The target was subunit IIA of a PTS sugar transporter from Bacillota. Its binding site combined a hydrophobic patch, presented by helices, with charged residues on the surrounding helices and loops.

Target sequence: MVGIVIISHGKLATNIMSTIKLFTKDVENVKTLDLTQDLGPEEFMQNLKTAVDEVNTGQGVLVMADLFGGTPANSAWKIISSSQDICCITGVNLGMVLEVLFQRKENKKLSKLLKLAKEAGTNSIKVLEPIESN

Starting minibinder, 74 residues: NIEEEVKEEVKELLKKGNDTVAELVIIFFFMFWEKKAKKGKDEGKTNEEINEEVKEKIDEVKDVIIKEVDEARQ

Predicted complex (target, then binder):
Amino acid sequence: MVGIVIISHGKLATNIMSTIKLFTKDVENVKTLDLTQDLGPEEFMQNLKTAVDEVNTGQGVLVMADLFGGTPANSAWKIISSSQDICCITGVNLGMVLEVLFQRKENKKLSKLLKLAKEAGTNSIKVLEPIESN
Amino acid sequence: NIEEEVKEEVKELLKKGNDTVAELVIIFFFMFWEKKAKKGKDEGKTNEEINEEVKEKIDEVKDVIIKEVDEARQ
């Protein structure tokens, strides 16, 4: 099973998982890291390395970050540059996380899950058009 | 039979552009929640009790949902 680490500025990662737990019990091998005002980049990097190791079952880890260019994503970028079994995606949302949680139980590889995450995160963004009455 | 009903509903939702497992699971979650909430409120169940029952129902049908989405993607 591919491990998951959700990382964010503030408590977004924690609150995403709290919301996910409303819909499913299948939340094993998931860690969240919140970048609070008290954490520097080096301490966050160490926490990220620890979280990745804790969820890695030997089938890889998908890191899911809030914002491209932020400290969480940049920390993940440094780690994935030195590891083959870790991928990172940014712009995390509920649809992205739900899709990965359900799909990883079907023996999907990390590379496949990364593609599914991007597709689901993008597809969850819809403009609701008015309902036509004809 | 529940699996055939779910399978047919998945096919209809895929036609409407609900292309991901996450979207379908959420749709089924609220469909089941509404049905169970009507019966559960009459029996004095809390929302938490109804949510747990719905999660169990989702677990029963999730493999059918995932399989139909995977087949549609081929």

At the start, the binder's second helix laid A22, V25, I26, F29 and F30 against a patch formed by target F23, L98 and F102, while the backbone at binder V21 and A22 hydrogen-bonded to target E99. The third helix supplied mostly charged contacts. Each candidate was made from the best design so far, called the parent. All structures and effects described here were predicted by a model, and none was checked by experiment.

The first candidate, E23→Q/I66→W, was far less likely to bind, by the model. In the parent, binder E23 formed a salt bridge with target K126, and binder I66 rested against target F102 and E106. Glutamine removed a charge and tryptophan added considerable bulk, but without a reliable model of the complex, neither could be singled out.

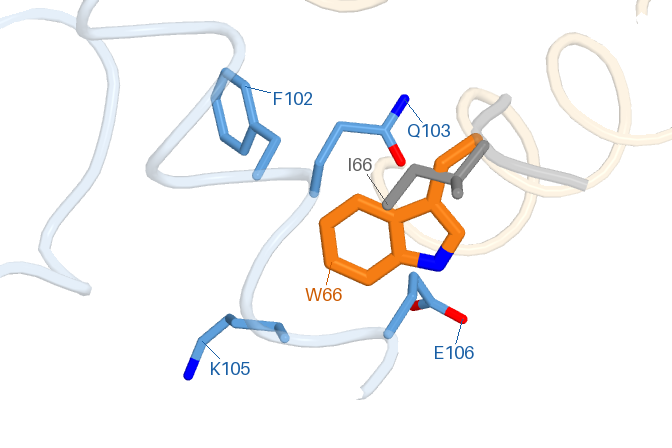
Binder I66→W beside target F102 and E106, with the old side chain gray, the new one orange and target residues blue. Here and below, any dashes link polar atoms that lie close in one sampled model; the text counts only contacts that most of the models share.

D19→S/E56→V was predicted to be very harmful. Binder D19, in a loop, only grazed target N123, and binder E56, on the third helix, only grazed target K25. Such marginal contacts did not explain why the candidate could no longer be placed with confidence.

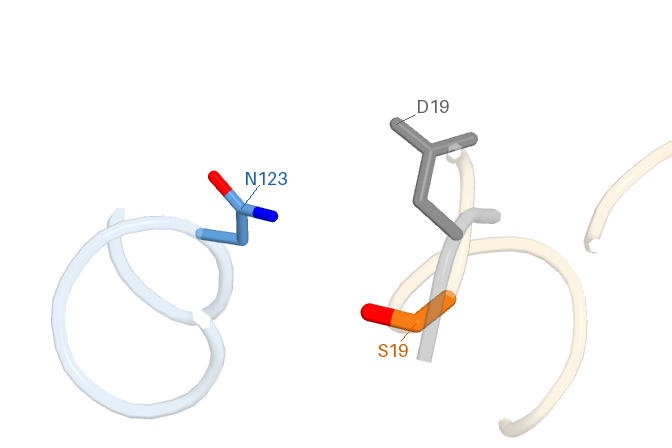
Binder D19→S near target N123, superimposed on the parent's pose.

With D19→N/V25→I, predicted affinity was much lower. Asparagine neutralized the loop residue near target N123, while isoleucine enlarged a side chain lying against target F102. A larger beta-branched residue may have fitted poorly there, although no dependable structure emerged to show it.

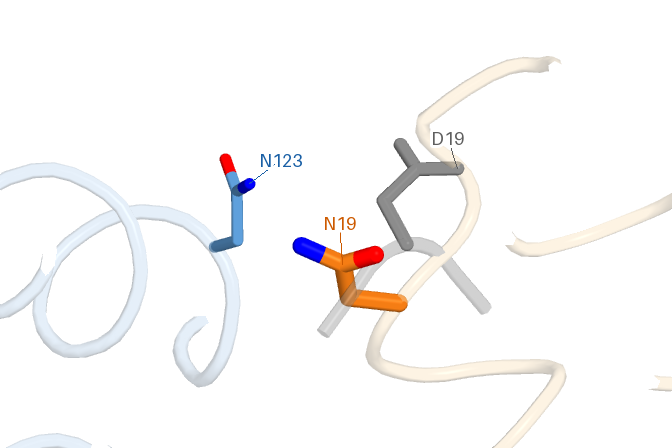
Binder D19→N near target N123, overlaid on the parent's pose.

V21→L/F30→M made binding far less likely in the model. Binder V21 had touched target F102 and made a backbone hydrogen bond to target E99, and binder F30 had met target F23. Both replacements stayed hydrophobic, which suggested that shape mattered at one position or both, but the new contacts were uncertain.

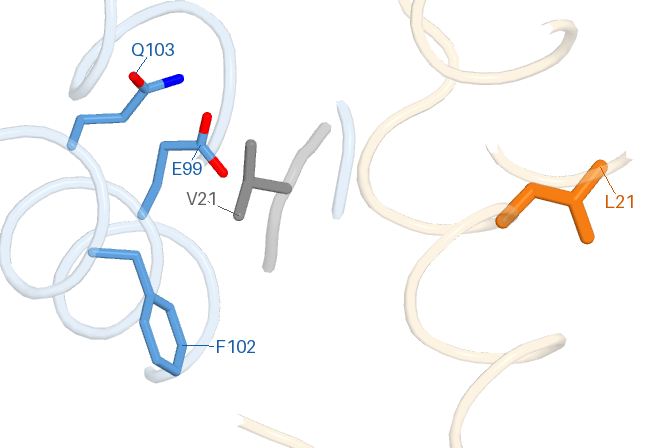
Binder V21→L among target E99, F102 and Q103, set on the parent's pose.

D19→F/N51→I was predicted to be helpful, and this candidate became the parent. Binder F19 gave up the faint contact with target N123 and found no lasting partner. On the third helix, I51 just reached target L22, where asparagine had made no consistent contact. Extra hydrophobic cover may have helped, but so small a change explained little.

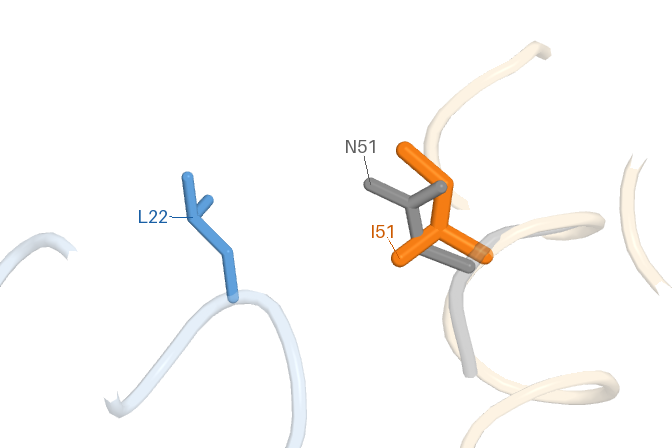
Binder N51→I beside target L22.

For V25→R/F30→S/K55→E/I66→F, predicted affinity fell steeply, and the binding arrangement became uncertain. Binder V25 and I66 had covered target F102, and binder F30 had covered target F23. Binder K55 had lain along target L22, F23 and K25 while hydrogen-bonding to the backbone of target K21. A charge in the hydrophobic patch, a lost ring, a charge reversal and added bulk were all plausible causes.

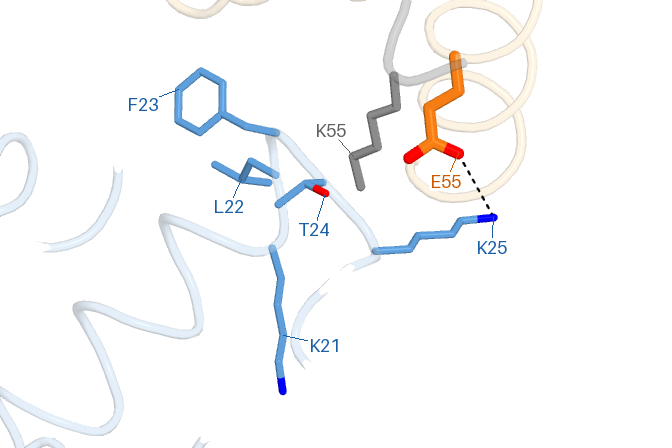
Binder K55→E alongside target K21 through K25.

A22→K/F29→V was much less likely to bind, according to the model, which offered no trustworthy complex. Binder A22 had sat close against target L98 and E99, its backbone bonded to the latter, so a long lysine probably lacked room. Valine at binder position 29 also removed a ring that had contacted target F23.

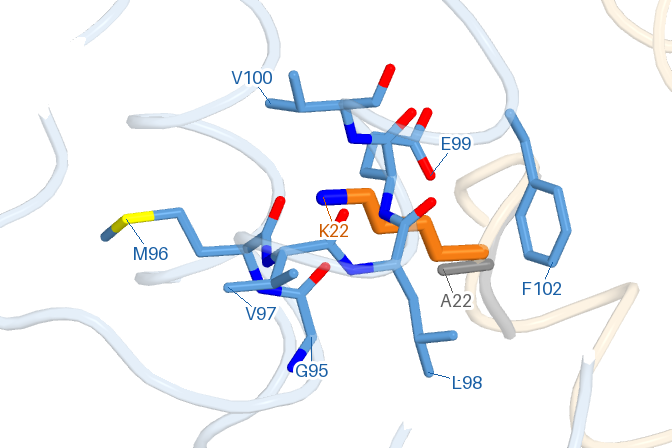
Binder A22→K near target G95, L98, E99 and F102, superimposed on the parent's pose.

F29→W/E56→D raised predicted affinity, and both replacements were carried forward. Binder W29 kept the contact with target F23 and added a hydrogen bond to its backbone. Tryptophan's indole offers both an aromatic face and an NH donor, which phenylalanine lacks. Binder position 56 formed a salt bridge with target K25 both in this parent and afterward, so W29 seemed the likelier contributor, though it was not tried alone.

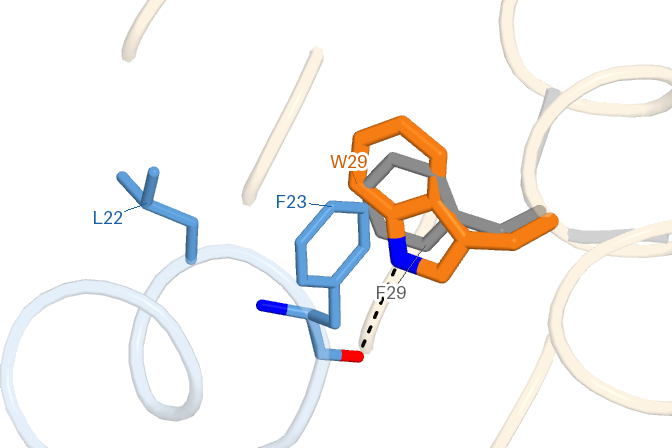
Binder F29→W beside target L22 and F23.

E23→D/K55→Q/K62→R/D63→G was more likely to bind, by the model, and took over as parent. Binder D23 preserved the salt bridge to target K126. Binder Q55 hydrogen-bonded to the backbones of both target K21 and L22, whereas lysine had bonded only to K21, and its neutral amide took a positive charge away from target K25.

Binder K62 had paired with target D26 but sat near the like-charged target K105; arginine instead lay against target F102 and K105. Glycine at binder position 63 removed an acid from beside target E106. Elsewhere, binder W29 gained contact with target L22, and binder I66 with target Q103. Better hydrogen bonding and less repulsion could both have contributed.

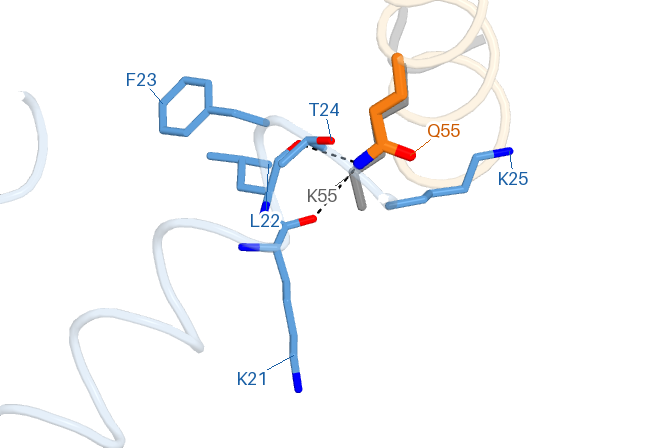
Binder K55→Q alongside target K21 through K25.

The model rated F19→Q/I51→F as very harmful and could not settle on a complex. Binder F19 had no persistent partner, while binder I51 by now rested against target L22. A rigid phenyl ring may have suited that spot less well than isoleucine, although an effect of Q19 on the loop remained possible.

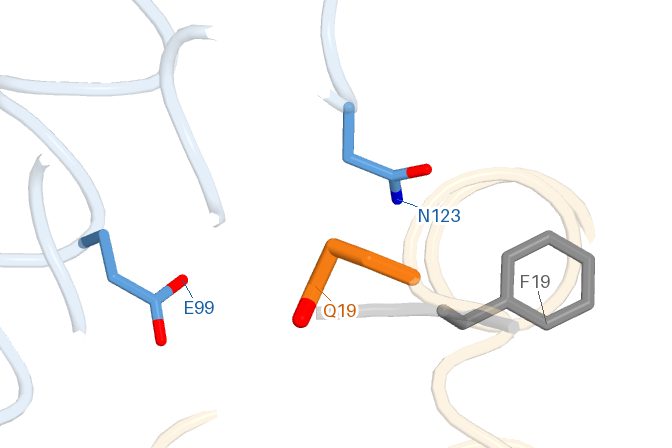
Binder F19→Q with target E99 and N123, overlaid on the parent's pose.

N18→Q/D70→N lowered predicted affinity. Binder Q18 lost the asparagine's light contacts with target E119 and N123. Neutral N70 merely brushed target Q103 and K108, where aspartate had formed a salt bridge with K108, a plausible source of the decline. Contacts from binder Q55 to target F23 and binder I66 to target Q103 also disappeared.

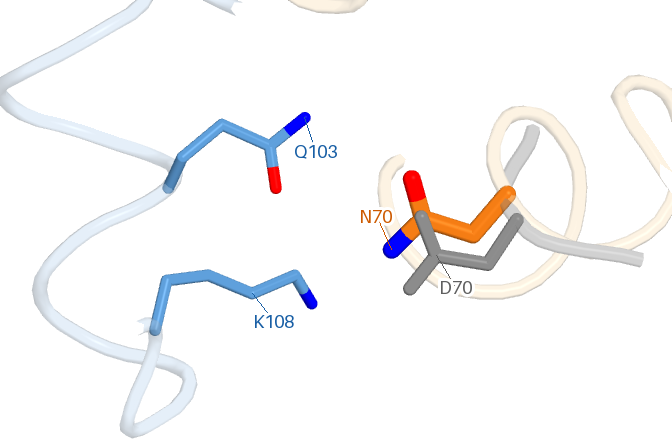
Binder D70→N near target Q103 and K108.

After I58→W/R73→N, binding was far less likely in the model. Binder position 58 exchanged its packing against target F102 for a hydrogen bond to the backbone of target F23, and position 73 lost its salt bridge with target E119. Binder F30 and Q55 also came away from target F23. The new bond apparently could not offset these losses.

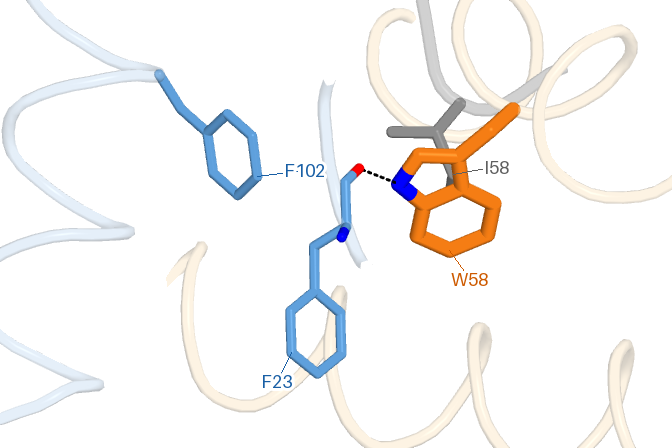
Binder I58→W with target F23 and F102.

W29→R/I51→F gave much lower predicted affinity. Binder R29 still touched target F23, but its hydrogen bond moved to the backbone of target L22, and binder F51 lost isoleucine's contact with that leucine. Binder F30 left target F23, and binder Q55 lost both bonds to the target backbone, suggesting that these neighboring interactions depended on one another.

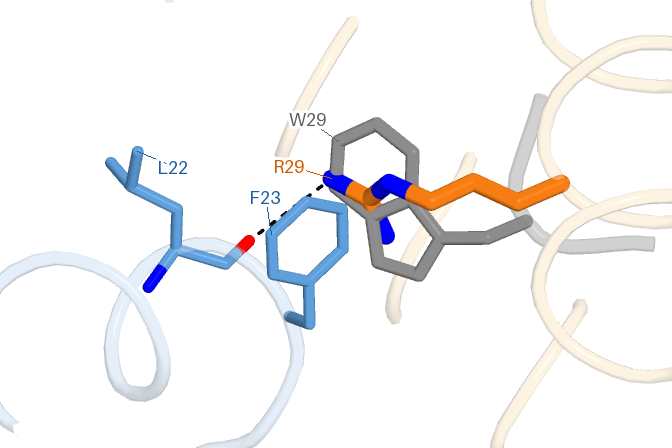
Binder W29→R beside target L22 and F23.

F30→Y/I58→Y was predicted to do severe harm. Binder F30 and I58 had contacted target F23 and F102, respectively. Tyrosines would bring extra bulk and hydroxyl groups that are costly to bury without partners, but the modelled complex was too uncertain to confirm this.

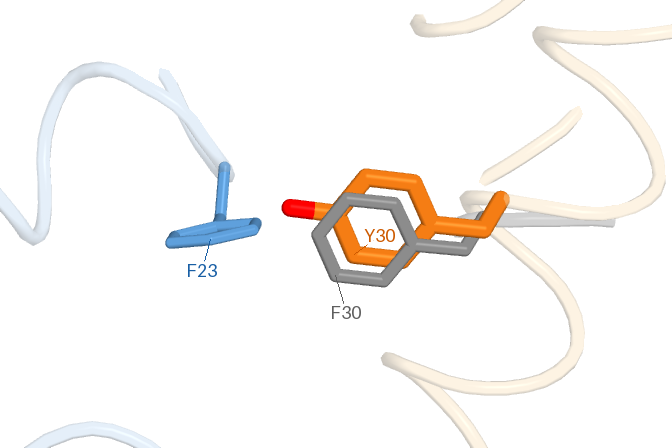
Binder F30→Y beside target F23.

I26→L/F30→L was less likely to bind, by the model. Binder L26 retained the contacts with target F23 and L98, but L30 no longer held against F23. Binder W29 lost its hydrogen bond to that same target residue, and binder Q55 its packing there. The phenyl ring at position 30 may have helped organize the cluster, though altered branching at 26 could also have shifted it.

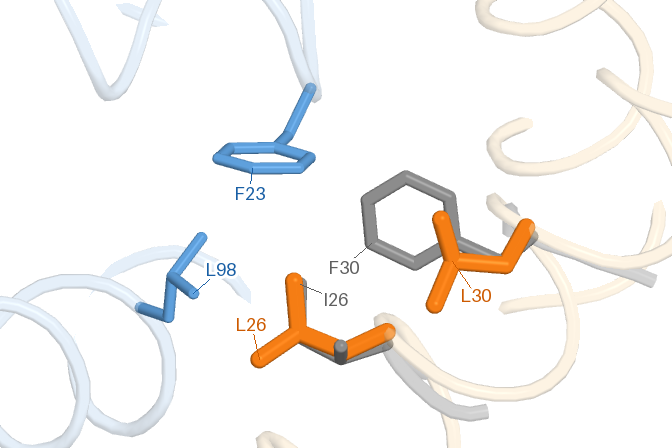
Binder I26→L/F30→L with target F23 and L98.

With V25→M/I65→V, predicted affinity was higher, making this the new parent. Binder M25 contacted target F102 as valine had, position 65 had no stable target contact before or after, and binder Q55 lost its contact with target F23. Flexible, unbranched methionine may have fitted the ring of F102 better, but the contacts alone did not account for the gain.

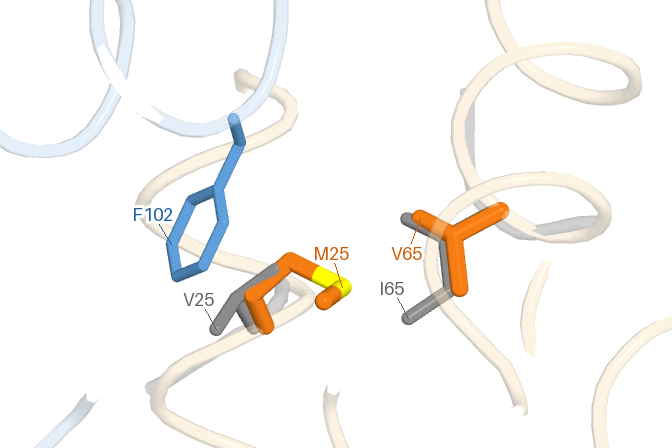
Binder V25→M/I65→V with target F102.

F19→V/D70→N was predicted to be harmful. Binder V19 grazed target K126, and binder N18 gained a backbone hydrogen bond to it. However, N70 again gave up the salt bridge to target K108, binder R73 lost its bridge to target E119, and binder V21 left target Q103. This repeated decline hinted that the charge at position 70 mattered, without isolating it.

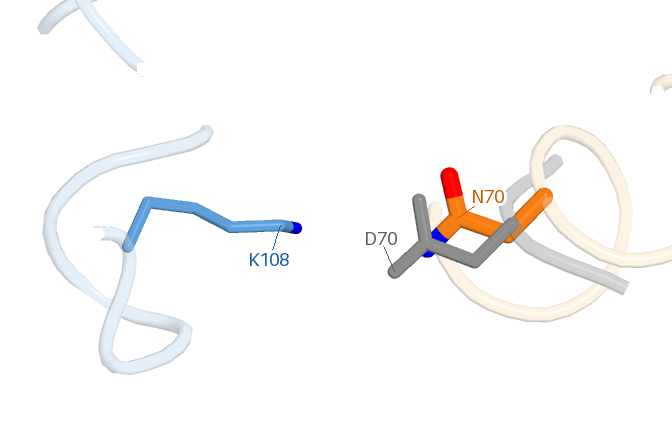
Binder D70→N beside target K108.

M25→I/W29→F/Q55→K/D59→E reduced the modelled likelihood of binding. Restoring binder F29 and K55 removed the hydrogen bonds to the backbones of target F23 and L22, consistent with those bonds being useful. Binder I25 still met target F102, and binder E59 remained an acid near target D26. Packing by binder V21, I51 and I58 was also lost, so the cause may have been shared.

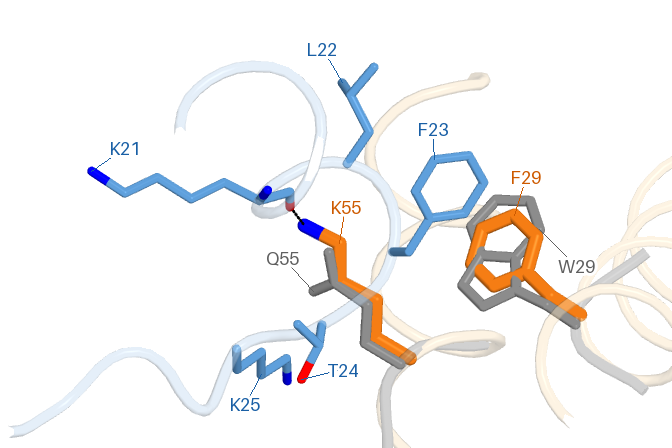
Binder Q55→K/W29→F alongside target K21 through K25.

For T20→I/M25→F, predicted affinity dropped sharply. Binder loop residue T20 had nestled against target A120 and N123, and binder M25 against target F102. Isoleucine removed a hydroxyl and phenylalanine put a rigid ring in place of a flexible chain. Either might have spoiled the fit, but no reliable arrangement was found.

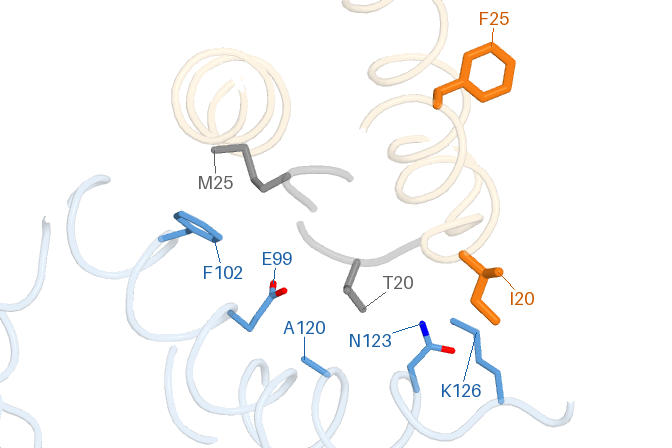
Binder T20→I/M25→F near target F102, A120 and N123, set on the parent's pose.

The best design was the V25→M/I65→V candidate, which the model found far more likely to bind than the start. Altogether it carried D19→F/E23→D/V25→M/F29→W/N51→I/K55→Q/E56→D/K62→R/D63→G/I65→V.

Final sequence: NIEEEVKEEVKELLKKGNFTVADLMIIFWFMFWEKKAKKGKDEGKTNEEIIEEVQDKIDEVRGVVIKEVDEARQ

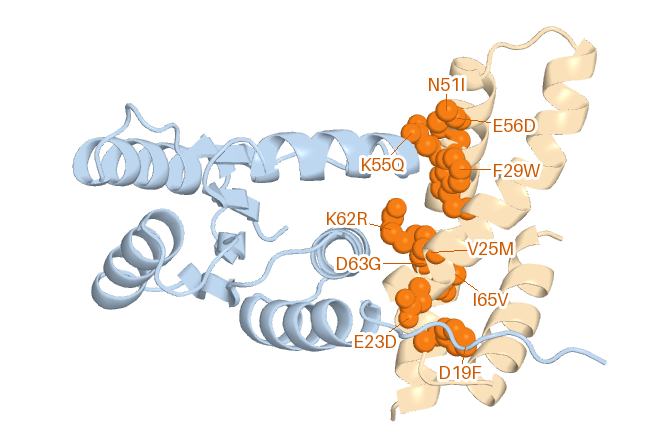
The whole final complex, with the target pale blue, the binder pale orange and side chains that differ from the start as orange spheres.

Overall, the predictions favored closely fitted hydrophobic cover for target L22, F23, L98 and F102. On the binder, this meant a small A22, a flexible M25, aromatic W29 and F30, and isoleucines at 26, 51, 58 and 66. They also favored hydrogen bonds from binder W29 and Q55 to the target backbone at K21 through F23, and from the binder backbone at 21 and 22 to target E99.

Around that core, the preferred design matched charges: binder D23 with target K126, E52 and D56 with target K25, D70 with target K108, R73 with target E119, and R62, in the final model, with target D26 and E106. Because replacements always came in groups, the warnings for single positions remained inferences. The predictions argued against positive charges at binder positions 22, 25 and 29, bulky rings at 25, 51, 58 and 66, replacing F30, and neutralizing D70 or R73.